Variants of a nanobody against the allophanate hydrolase C-terminal domain-containing protein

The target is the allophanate hydrolase C-terminal domain-containing protein, and the sequence below may be one domain of it. The site poses a mixed chemical problem. Its floor is a greasy patch of phenylalanine, valine and leucine side chains, which asks for well-fitted nonpolar groups. Around that patch lie an exposed arginine, several acidic residues, and loops rich in glycine and proline whose backbones offer hydrogen bonds. A binder has to fill the patch without burying charge badly, and satisfy the rim without straining to reach it. The binder here is a nanobody of 123 residues, which meets the site with its three variable loops (CDR1, CDR2 and CDR3).

Target sequence: MSHDTVLMFVNGQAMSGGPLNDALASARFVGPVRTAPGYRFFSFGDVFPGLAPVRDGGWSVPGEVYEVTYAELRDKLLPREPAELELSVIELEDGRGALSMVCRSYPGSGGQAREITAPGGWREHLGEPAGSR
Starting binder sequence: QVQLVESGGGLVQAGGSLRLSCAASGRTSSIFIYAWFRQAPGKEREFVAAVIYRGRTKYADSVKGRFTISRDNAKNTVFLQMNSLKPEDTAVYYCAATEKATLDFSAETFDYWGQGTQVTVSS

This is the structural model for those sequences.
Amino acid sequence: MSHDTVLMFVNGQAMSGGPLNDALASARFVGPVRTAPGYRFFSFGDVFPGLAPVRDGGWSVPGEVYEVTYAELRDKLLPREPAELELSVIELEDGRGALSMVCRSYPGSGGQAREITAPGGWREHLGEPAGSR
Amino acid sequence: QVQLVESGGGLVQAGGSLRLSCAASGRTSSIFIYAWFRQAPGKEREFVAAVIYRGRTKYADSVKGRFTISRDNAKNTVFLQMNSLKPEDTAVYYCAATEKATLDFSAETFDYWGQGTQVTVSS
Repeated sequence: MSHDTVLMFVNGQAMSGGPLNDALASARFVGPVRTAPGYRFFSFGDVFPGLAPVRDGGWSVPGEVYEVTYAELRDKLLPREPAELELSVIELEDGRGALSMVCRSYPGSGGQAREITAPGGWREHLGEPAGSR
Repeated sequence: QVQLVESGGGLVQAGGSLRLSCAASGRTSSIFIYAWFRQAPGKEREFVAAVIYRGRTKYADSVKGRFTISRDNAKNTVFLQMNSLKPEDTAVYYCAATEKATLDFSAETFDYWGQGTQVTVSS
């Protein structure tokens, strides 16, 4: 059971080159991918972002997919994730399902979170170079 | 897994300055936030300042404009420059660190703590 893997989509601090990527050090990097076009994307003080599923006005948010064991997810990644996010299932642009951290509640107009509109997602929003290897 | 050691505390007159240092060792590459907390006698430990991955900073209102947190990545050292010190700043100052990607700066968020260094500001 601990050897079984699941697809985990990450599009914030756990992406390659990010400060939480060491939580995925034992996971297989599958590749860059985008969500299906049903999501909006929010920055929480530019410390971490979160996806929010929507019926209308969504877009395809870029990120990365890893194959993780349930043990890696439970022990290495999830304990480092913020309380504003929760583990959920999302749809990728190619129709696959993946686990991902999504906003626990839709960010309201009351303003802890600011919408990310940068087409390159979190890296572009922070002004990081695209294609850093 | 991470050890934090503070230094630089001492006695200083009101209006003076002091620079605290926090040396981090061990598995420091996983640390997302370094912070300073302080605890005055008879009071709860309170947040002072944080430096977040990529250098973003946060400050308690009571120290904003007077204190500056900074980080030297090459030396794994975090600093707190304290200017315009007041007797109310008298406390034990603690360095803390967390691996969590969070905006919650409560003491419970932080996994690693130093032993503290005394700062005393005389009137």

Both the structures and the judgments of binding come from computation, and no experiment stands behind them. Each variant is made from the parent sequence, meaning the best design so far.

In the starting model, binder Leu103 in CDR3 sits on target Phe44, Val47 and Phe48, while binder Phe32 in CDR1 covers target Gln13, Pro19, Leu20 and Val47. Charged contacts surround them: binder Arg27 pairs with target Asp22, binder Arg54 with target Glu128, and binder Glu99 with target Arg80. The backbone of binder Ala101 also hydrogen-bonds with the backbone of target Arg80.

The binder bearing valine in place of Ile52 is predicted to engage the target more tightly than the starting design does. This CDR2 residue rests on target Val47, and the valine rests there too. The contacts are the same in kind, so they don't explain the gain; a slightly smaller nonpolar side chain may simply fit better. Val52 is carried forward into the parent sequence.

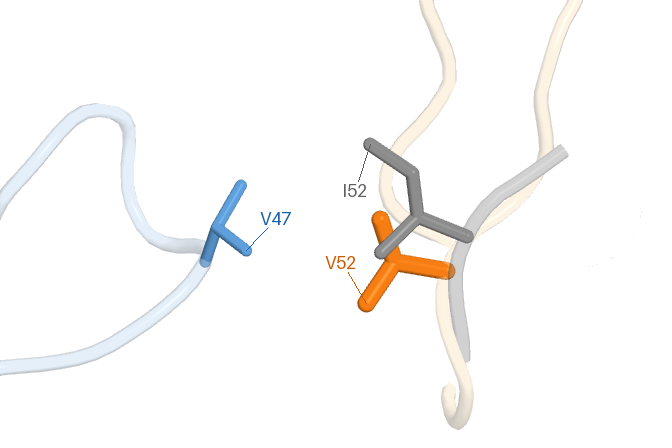
Valine in place of Ile52, with target Val47 in blue, the old side chain in gray and the new one in orange. Each close-up shows one of several predicted models, with close polar atoms joined by dashes; the description keeps to bonds found in a majority of the models.

Against the parent sequence, proline in place of Ser29 together with phenylalanine in place of Val52 is predicted to leave a far poorer binder. Ser29, in CDR1, only grazes target Pro19 and Asp22, whereas Val52 lies against target Val47. With both replacements, the model no longer places either residue reliably. The larger aromatic ring may crowd the spot that valine fills, but proline's rigidity could matter as well, and the pair can't be separated. The parent sequence stays as it was.

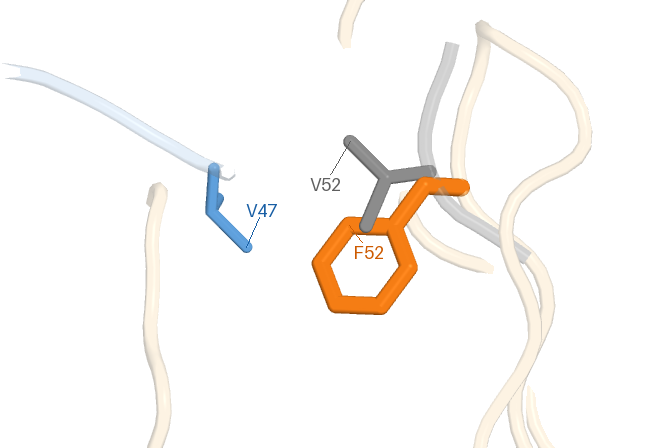
Phenylalanine in place of Val52, shown with target Val47.

Under tryptophan in place of Phe32, predicted affinity for the target goes down, and by a large margin. Phe32 spreads over target Gln13, Pro19, Leu20 and Val47 from CDR1. The tryptophan has no dependable position in the model, so there are no new contacts to read. Both side chains are aromatic, which suggests that the extra bulk is the difficulty. Phe32 is kept.

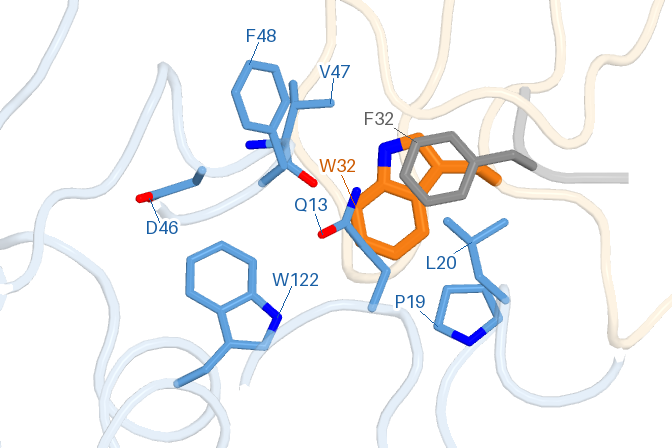
Tryptophan in place of Phe32, shown near target Gln13, Pro19, Leu20, Asp46, Val47, Phe48 and Trp122.

If glycine replaces Thr102, the binder is expected to bind the target worse. Thr102 is a CDR3 residue at the edge of the patch, lightly touching target Val47 and Phe48. Glycine touches Phe48 and Pro82 just as lightly. So little contact changes that the contacts hardly account for the loss; glycine's added flexibility in the loop is one possible reason. Thr102 stays.

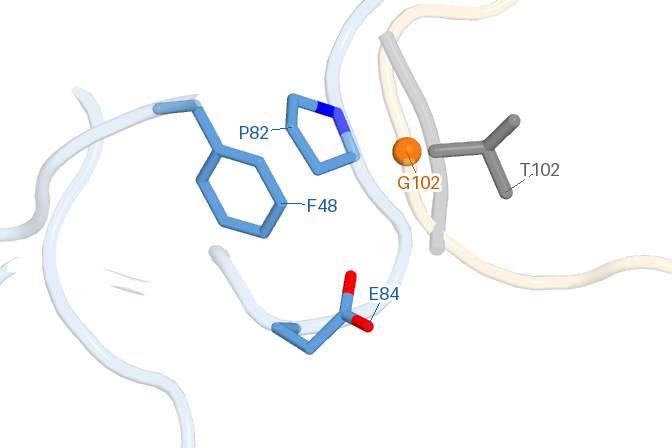
Glycine in place of Thr102, shown with target Phe48, Pro82 and Glu84.

So here's the deal with the variant that carries glutamate in place of Lys100 and tryptophan in place of Leu103: it is predicted to bind the target far worse. Lys100 makes slight contact with target Pro79 and Arg80, while Leu103 is the CDR3 side chain seated on target Phe44, Val47 and Phe48. Neither new residue settles convincingly in the model. Tryptophan is probably too large for leucine's place, though the reversal of charge at position 100 may contribute. Neither replacement is adopted.

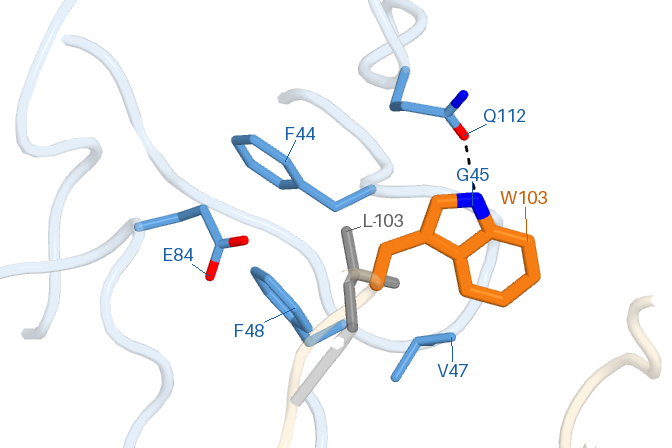
Tryptophan in place of Leu103, shown with target Phe44, Gly45, Val47, Phe48, Glu84 and Gln112.

It is through glutamine in place of Ser30 and glycine in place of Leu103 that the binder is modified next, and its predicted affinity for the target falls steeply. Ser30, in CDR1, gives a backbone hydrogen bond to target Arg80, and Leu103 again covers Phe44, Val47 and Phe48. The model fixes neither replacement with any assurance. Glycine has no side chain to offer a greasy patch, which likely hurts, but the share due to glutamine is unknown. The parent sequence is unchanged.

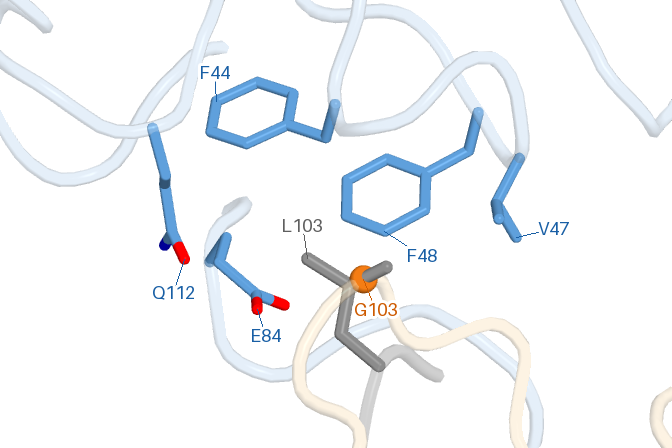
Glycine in place of Leu103, shown with target Phe44, Val47, Phe48, Glu84 and Gln112.

The binder bearing threonine in place of Arg56 and isoleucine in place of Glu99 is predicted to engage the target more tightly than the parent sequence does. In CDR2, Arg56 forms a salt bridge with target Asp46 and its side chain hydrogen-bonds to the backbone of Gly45. Thr56 gives up the salt bridge but hydrogen-bonds to the backbone of Asp46. In CDR3, Ile99 keeps the backbone hydrogen bond to target Arg80 and also lies against that residue. Elsewhere, the side chain of binder Tyr53 gains a hydrogen bond to the backbone of target Gly17, and binder Arg54 gains contact with target Leu126. These additions may outweigh the lost charge pair, but the two replacements share the credit. Both are carried forward.

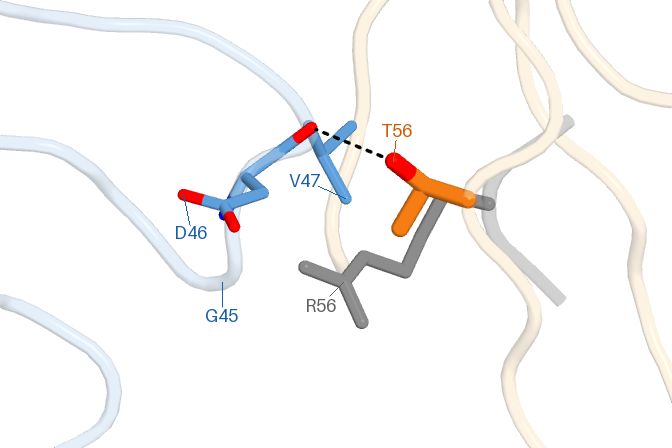
Threonine in place of Arg56, shown with target Gly45, Asp46 and Val47.

Against the parent sequence, tryptophan in place of Tyr53 is predicted to leave the binder about as good as before. Tyr53, in CDR2, lies on target Gly18 and Pro19 and its side chain hydrogen-bonds to the backbone of Gly17. Tryptophan loses that bond but stays on Gly18 and Pro19 and reaches Gln13. The wider aromatic surface plausibly makes up for the missing bond. Tyr53 is retained.

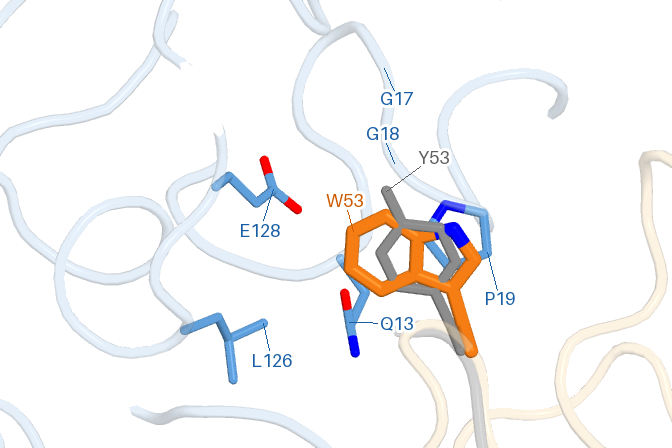
Tryptophan in place of Tyr53, shown with target Gln13, Gly17, Gly18, Pro19, Leu126 and Glu128.

Under tyrosine in place of Lys58, predicted affinity for the target goes down sharply. The Lys58 side chain, in CDR2, hydrogen-bonds to the backbone of target Gly45; tyrosine only skims Gly45 and Val47. The side-chain hydrogen bonds of Tyr53 to the Gly17 backbone and of Thr56 to the Asp46 backbone vanish too, as does Arg54's contact with Leu126. In CDR3, Lys100 gains a hydrogen bond to the backbone of Pro79, and Thr102 gains one to Glu84 along with contact to Pro82. The combined CDR2 losses may outweigh these gains. Lys58 stays.

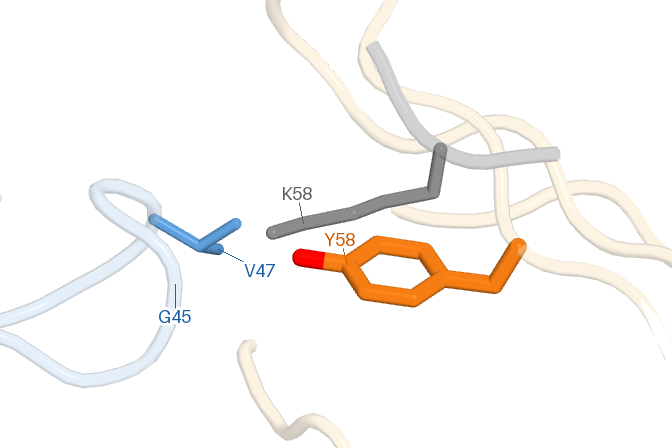
Tyrosine in place of Lys58, shown with target Gly45 and Val47.

If aspartate replaces both Ser29 and Ala101, the binder is expected to bind the target far worse. Ser29 merely brushes target Pro19, and Asp29 finds no lasting partner. Ala101, in CDR3, rests on target Pro82 while pairing backbone to backbone with Arg80. Asp101 keeps that pairing and touches Leu20, Phe48 and Pro82, but its negative charge comes near that of target Glu81. Repulsion there, and a charge set against greasy residues, are likely causes, though the effect of Asp29 isn't isolated. Binder Arg54 also loses contact with Leu126. Both original residues remain.

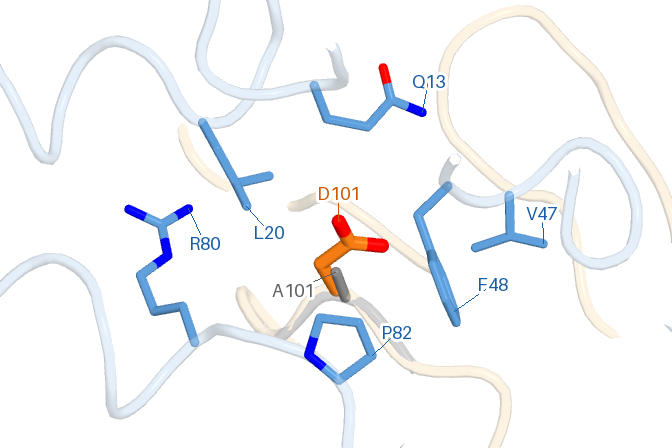
Aspartate in place of Ala101, shown with target Gln13, Leu20, Val47, Phe48, Arg80 and Pro82.

So here's the deal with the variant that has valine in place of both Ile31 and Phe32: it is predicted to bind the target better. Ile31, in CDR1, has no steady contact, and Val31 only grazes target Pro19. Phe32 covers Gln13, Pro19, Leu20 and Val47, while Val32 keeps only Pro19. Meanwhile binder Arg27 forms a salt bridge with Asp22, though it also nears the like charge of Arg80, and Ala101 gains contact with Phe48. Thr56 loses its hydrogen bond to the Asp46 backbone. A smaller residue at position 32 may let CDR1 and CDR3 settle closer, but the two valines arrive together. Both join the parent sequence.

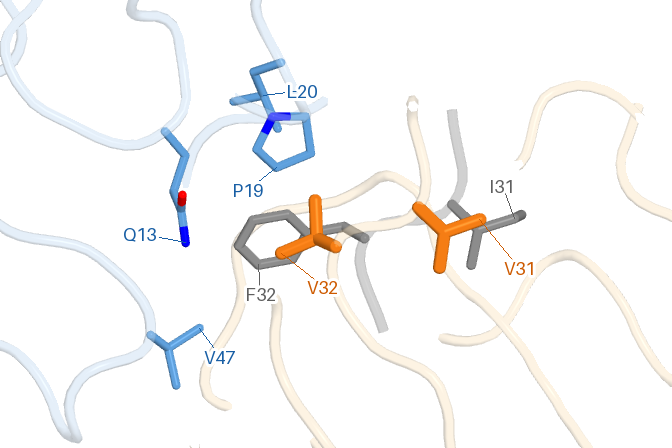
Valine in place of Phe32 and of Ile31, shown with target Gln13, Pro19, Leu20 and Val47.

It is through tyrosine in place of Lys58, now in the new parent sequence, that the binder is modified, and its predicted affinity for the target holds roughly steady. Lys58 here makes only faint contact with target Gly45, whereas the tyrosine side chain hydrogen-bonds to the Gly45 backbone. That added bond brings no clear predicted benefit, and the contacts don't say why. Lys58 is kept.

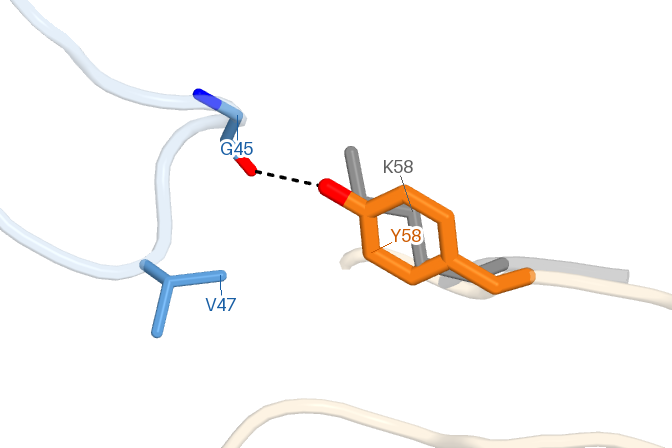
Tyrosine in place of Lys58 in the updated parent sequence, shown with target Gly45 and Val47.

The binder bearing arginine in place of Lys100 and tryptophan in place of Ala101 is predicted to engage the target far less tightly than the parent sequence does. Lys100 lies along target Arg80, and Ala101 sits on Phe48 and Pro82. Arg100 makes only light contacts, from Pro79 to Ala83, while Trp101 spreads across Gln13, Pro19, Leu20, Val47, Arg80 and Pro82. The whole binder shifts. Thr102 and the backbone of Leu103 gain hydrogen bonds to Glu84, but Arg27 loses its salt bridge with Asp22, and Ser30 its hydrogen bond to the same residue. Tryptophan's bulk probably forces the shift, though arginine may play a part. Neither is adopted.

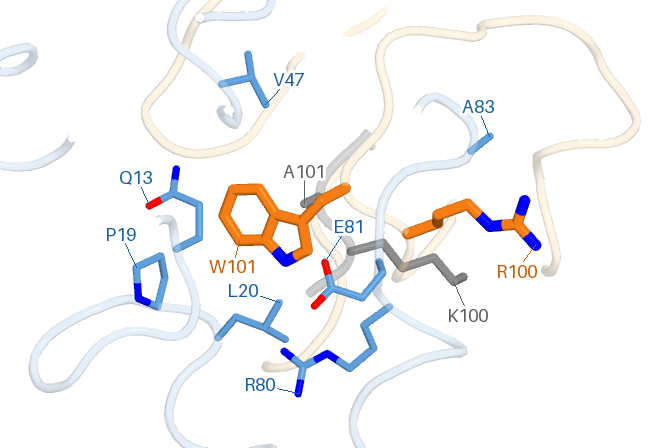
Tryptophan in place of Ala101 and arginine in place of Lys100, shown with target Gln13, Pro19, Leu20, Val47, Arg80, Glu81 and Ala83.

Against the parent sequence, glycine in place of Arg54 is predicted to leave a better binder. Arg54, in CDR2, forms a salt bridge with target Glu128 and lies against Leu126; glycine barely reaches Leu126. In exchange, the Thr56 side chain regains its hydrogen bond to the Asp46 backbone. The salt bridge may be worth little in an exposed place, and losing the long side chain may let CDR2 sit more easily. Gly54 is carried forward.

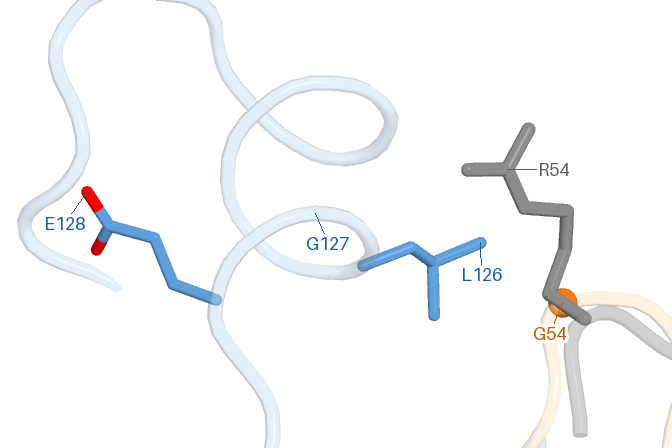
Glycine in place of Arg54, shown with target Leu126, Gly127 and Glu128.

Under tyrosine in place of Lys58, tried on this newer parent sequence, predicted affinity for the target stays about level. Either side chain hydrogen-bonds to the backbone of target Gly45, which may be why they are nearly interchangeable here. Thr56 loses its bond to the Asp46 backbone and Leu103 its contact with Glu84, with no clear predicted penalty. Lys58 remains.

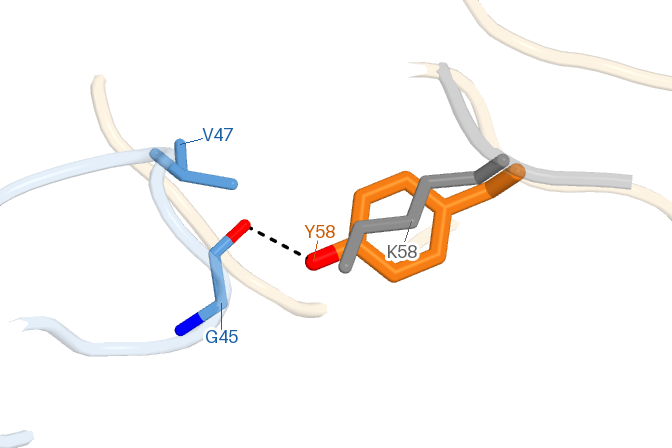
Tyrosine in place of Lys58 in the parent sequence with Gly54, shown with target Gly45 and Val47.

If leucine replaces Ser30 and glycine replaces Leu103, the binder is expected to bind the target worse. The Ser30 side chain hydrogen-bonds to target Asp22; Leu30 only lies against that acid, while the backbone bond to Arg80 survives. Leu103 covers Phe44, Val47, Phe48 and Glu84, but glycine merely grazes Phe48. Ala101 also loses its contacts with Phe48 and Pro82, and Arg27 is no longer near Arg80. Emptying the greasy patch is a likely cause, with an unknown contribution from Leu30. The parent sequence stands.

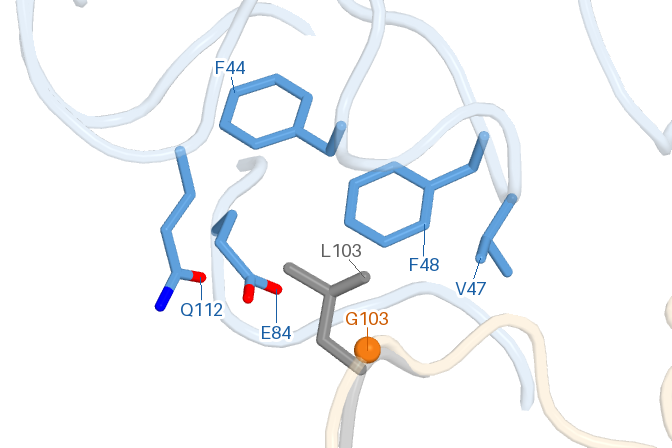
Glycine in place of Leu103, shown with target Phe44, Val47, Phe48, Glu84 and Gln112.

The best design is therefore the one that carries Val31, Val32, Val52, Gly54, Thr56 and Ile99. It is predicted to bind far better than the starting design, and its modelled interface is a confident one.

Final binder sequence: QVQLVESGGGLVQAGGSLRLSCAASGRTSSVVIYAWFRQAPGKEREFVAAVVYGGTTKYADSVKGRFTISRDNAKNTVFLQMNSLKPEDTAVYYCAATIKATLDFSAETFDYWGQGTQVTVSS

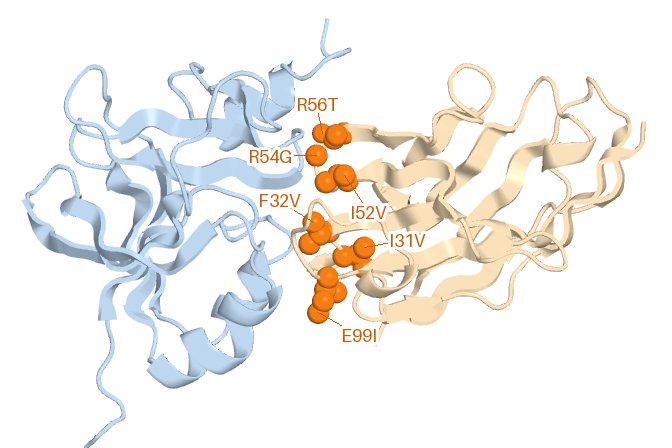
The whole final complex, with the target in pale blue, the binder in pale orange, and the side chains that differ from the start as orange spheres.

Taken together, the predictions favor a binder that fills the greasy patch with modest nonpolar side chains. Leucine at position 103 is the anchor on target Phe44, Val47 and Phe48: tryptophan and glycine both fare worse there, though always alongside another replacement. Valine suits position 52 against target Val47. At position 32, tryptophan alone is strongly disfavored, while valine arrives in an improved pair. Position 101 seems to want something as small as alanine, since aspartate and tryptophan each appear in much poorer pairs, and threonine is preferred to glycine at position 102.

Around the rim, the predictions favor neat polar contacts over long charged reaches. The final model keeps Arg27 and Ser30 on target Asp22, and Thr56 on the backbone of Asp46. Glycine at position 54 outdoes an arginine that has a salt bridge, so a charge pair isn't automatically worth keeping. Isoleucine at position 99 looks compatible with target Arg80, but its effect is never separated from that of Thr56. Position 53 accepts tyrosine or tryptophan. Position 58 depends on its surroundings: tyrosine is much worse than lysine in one parent sequence and about equal in two later ones. What to avoid, on this evidence, is bulk forced into the patch, an acid near target Glu81, and an empty place where Leu103 belongs.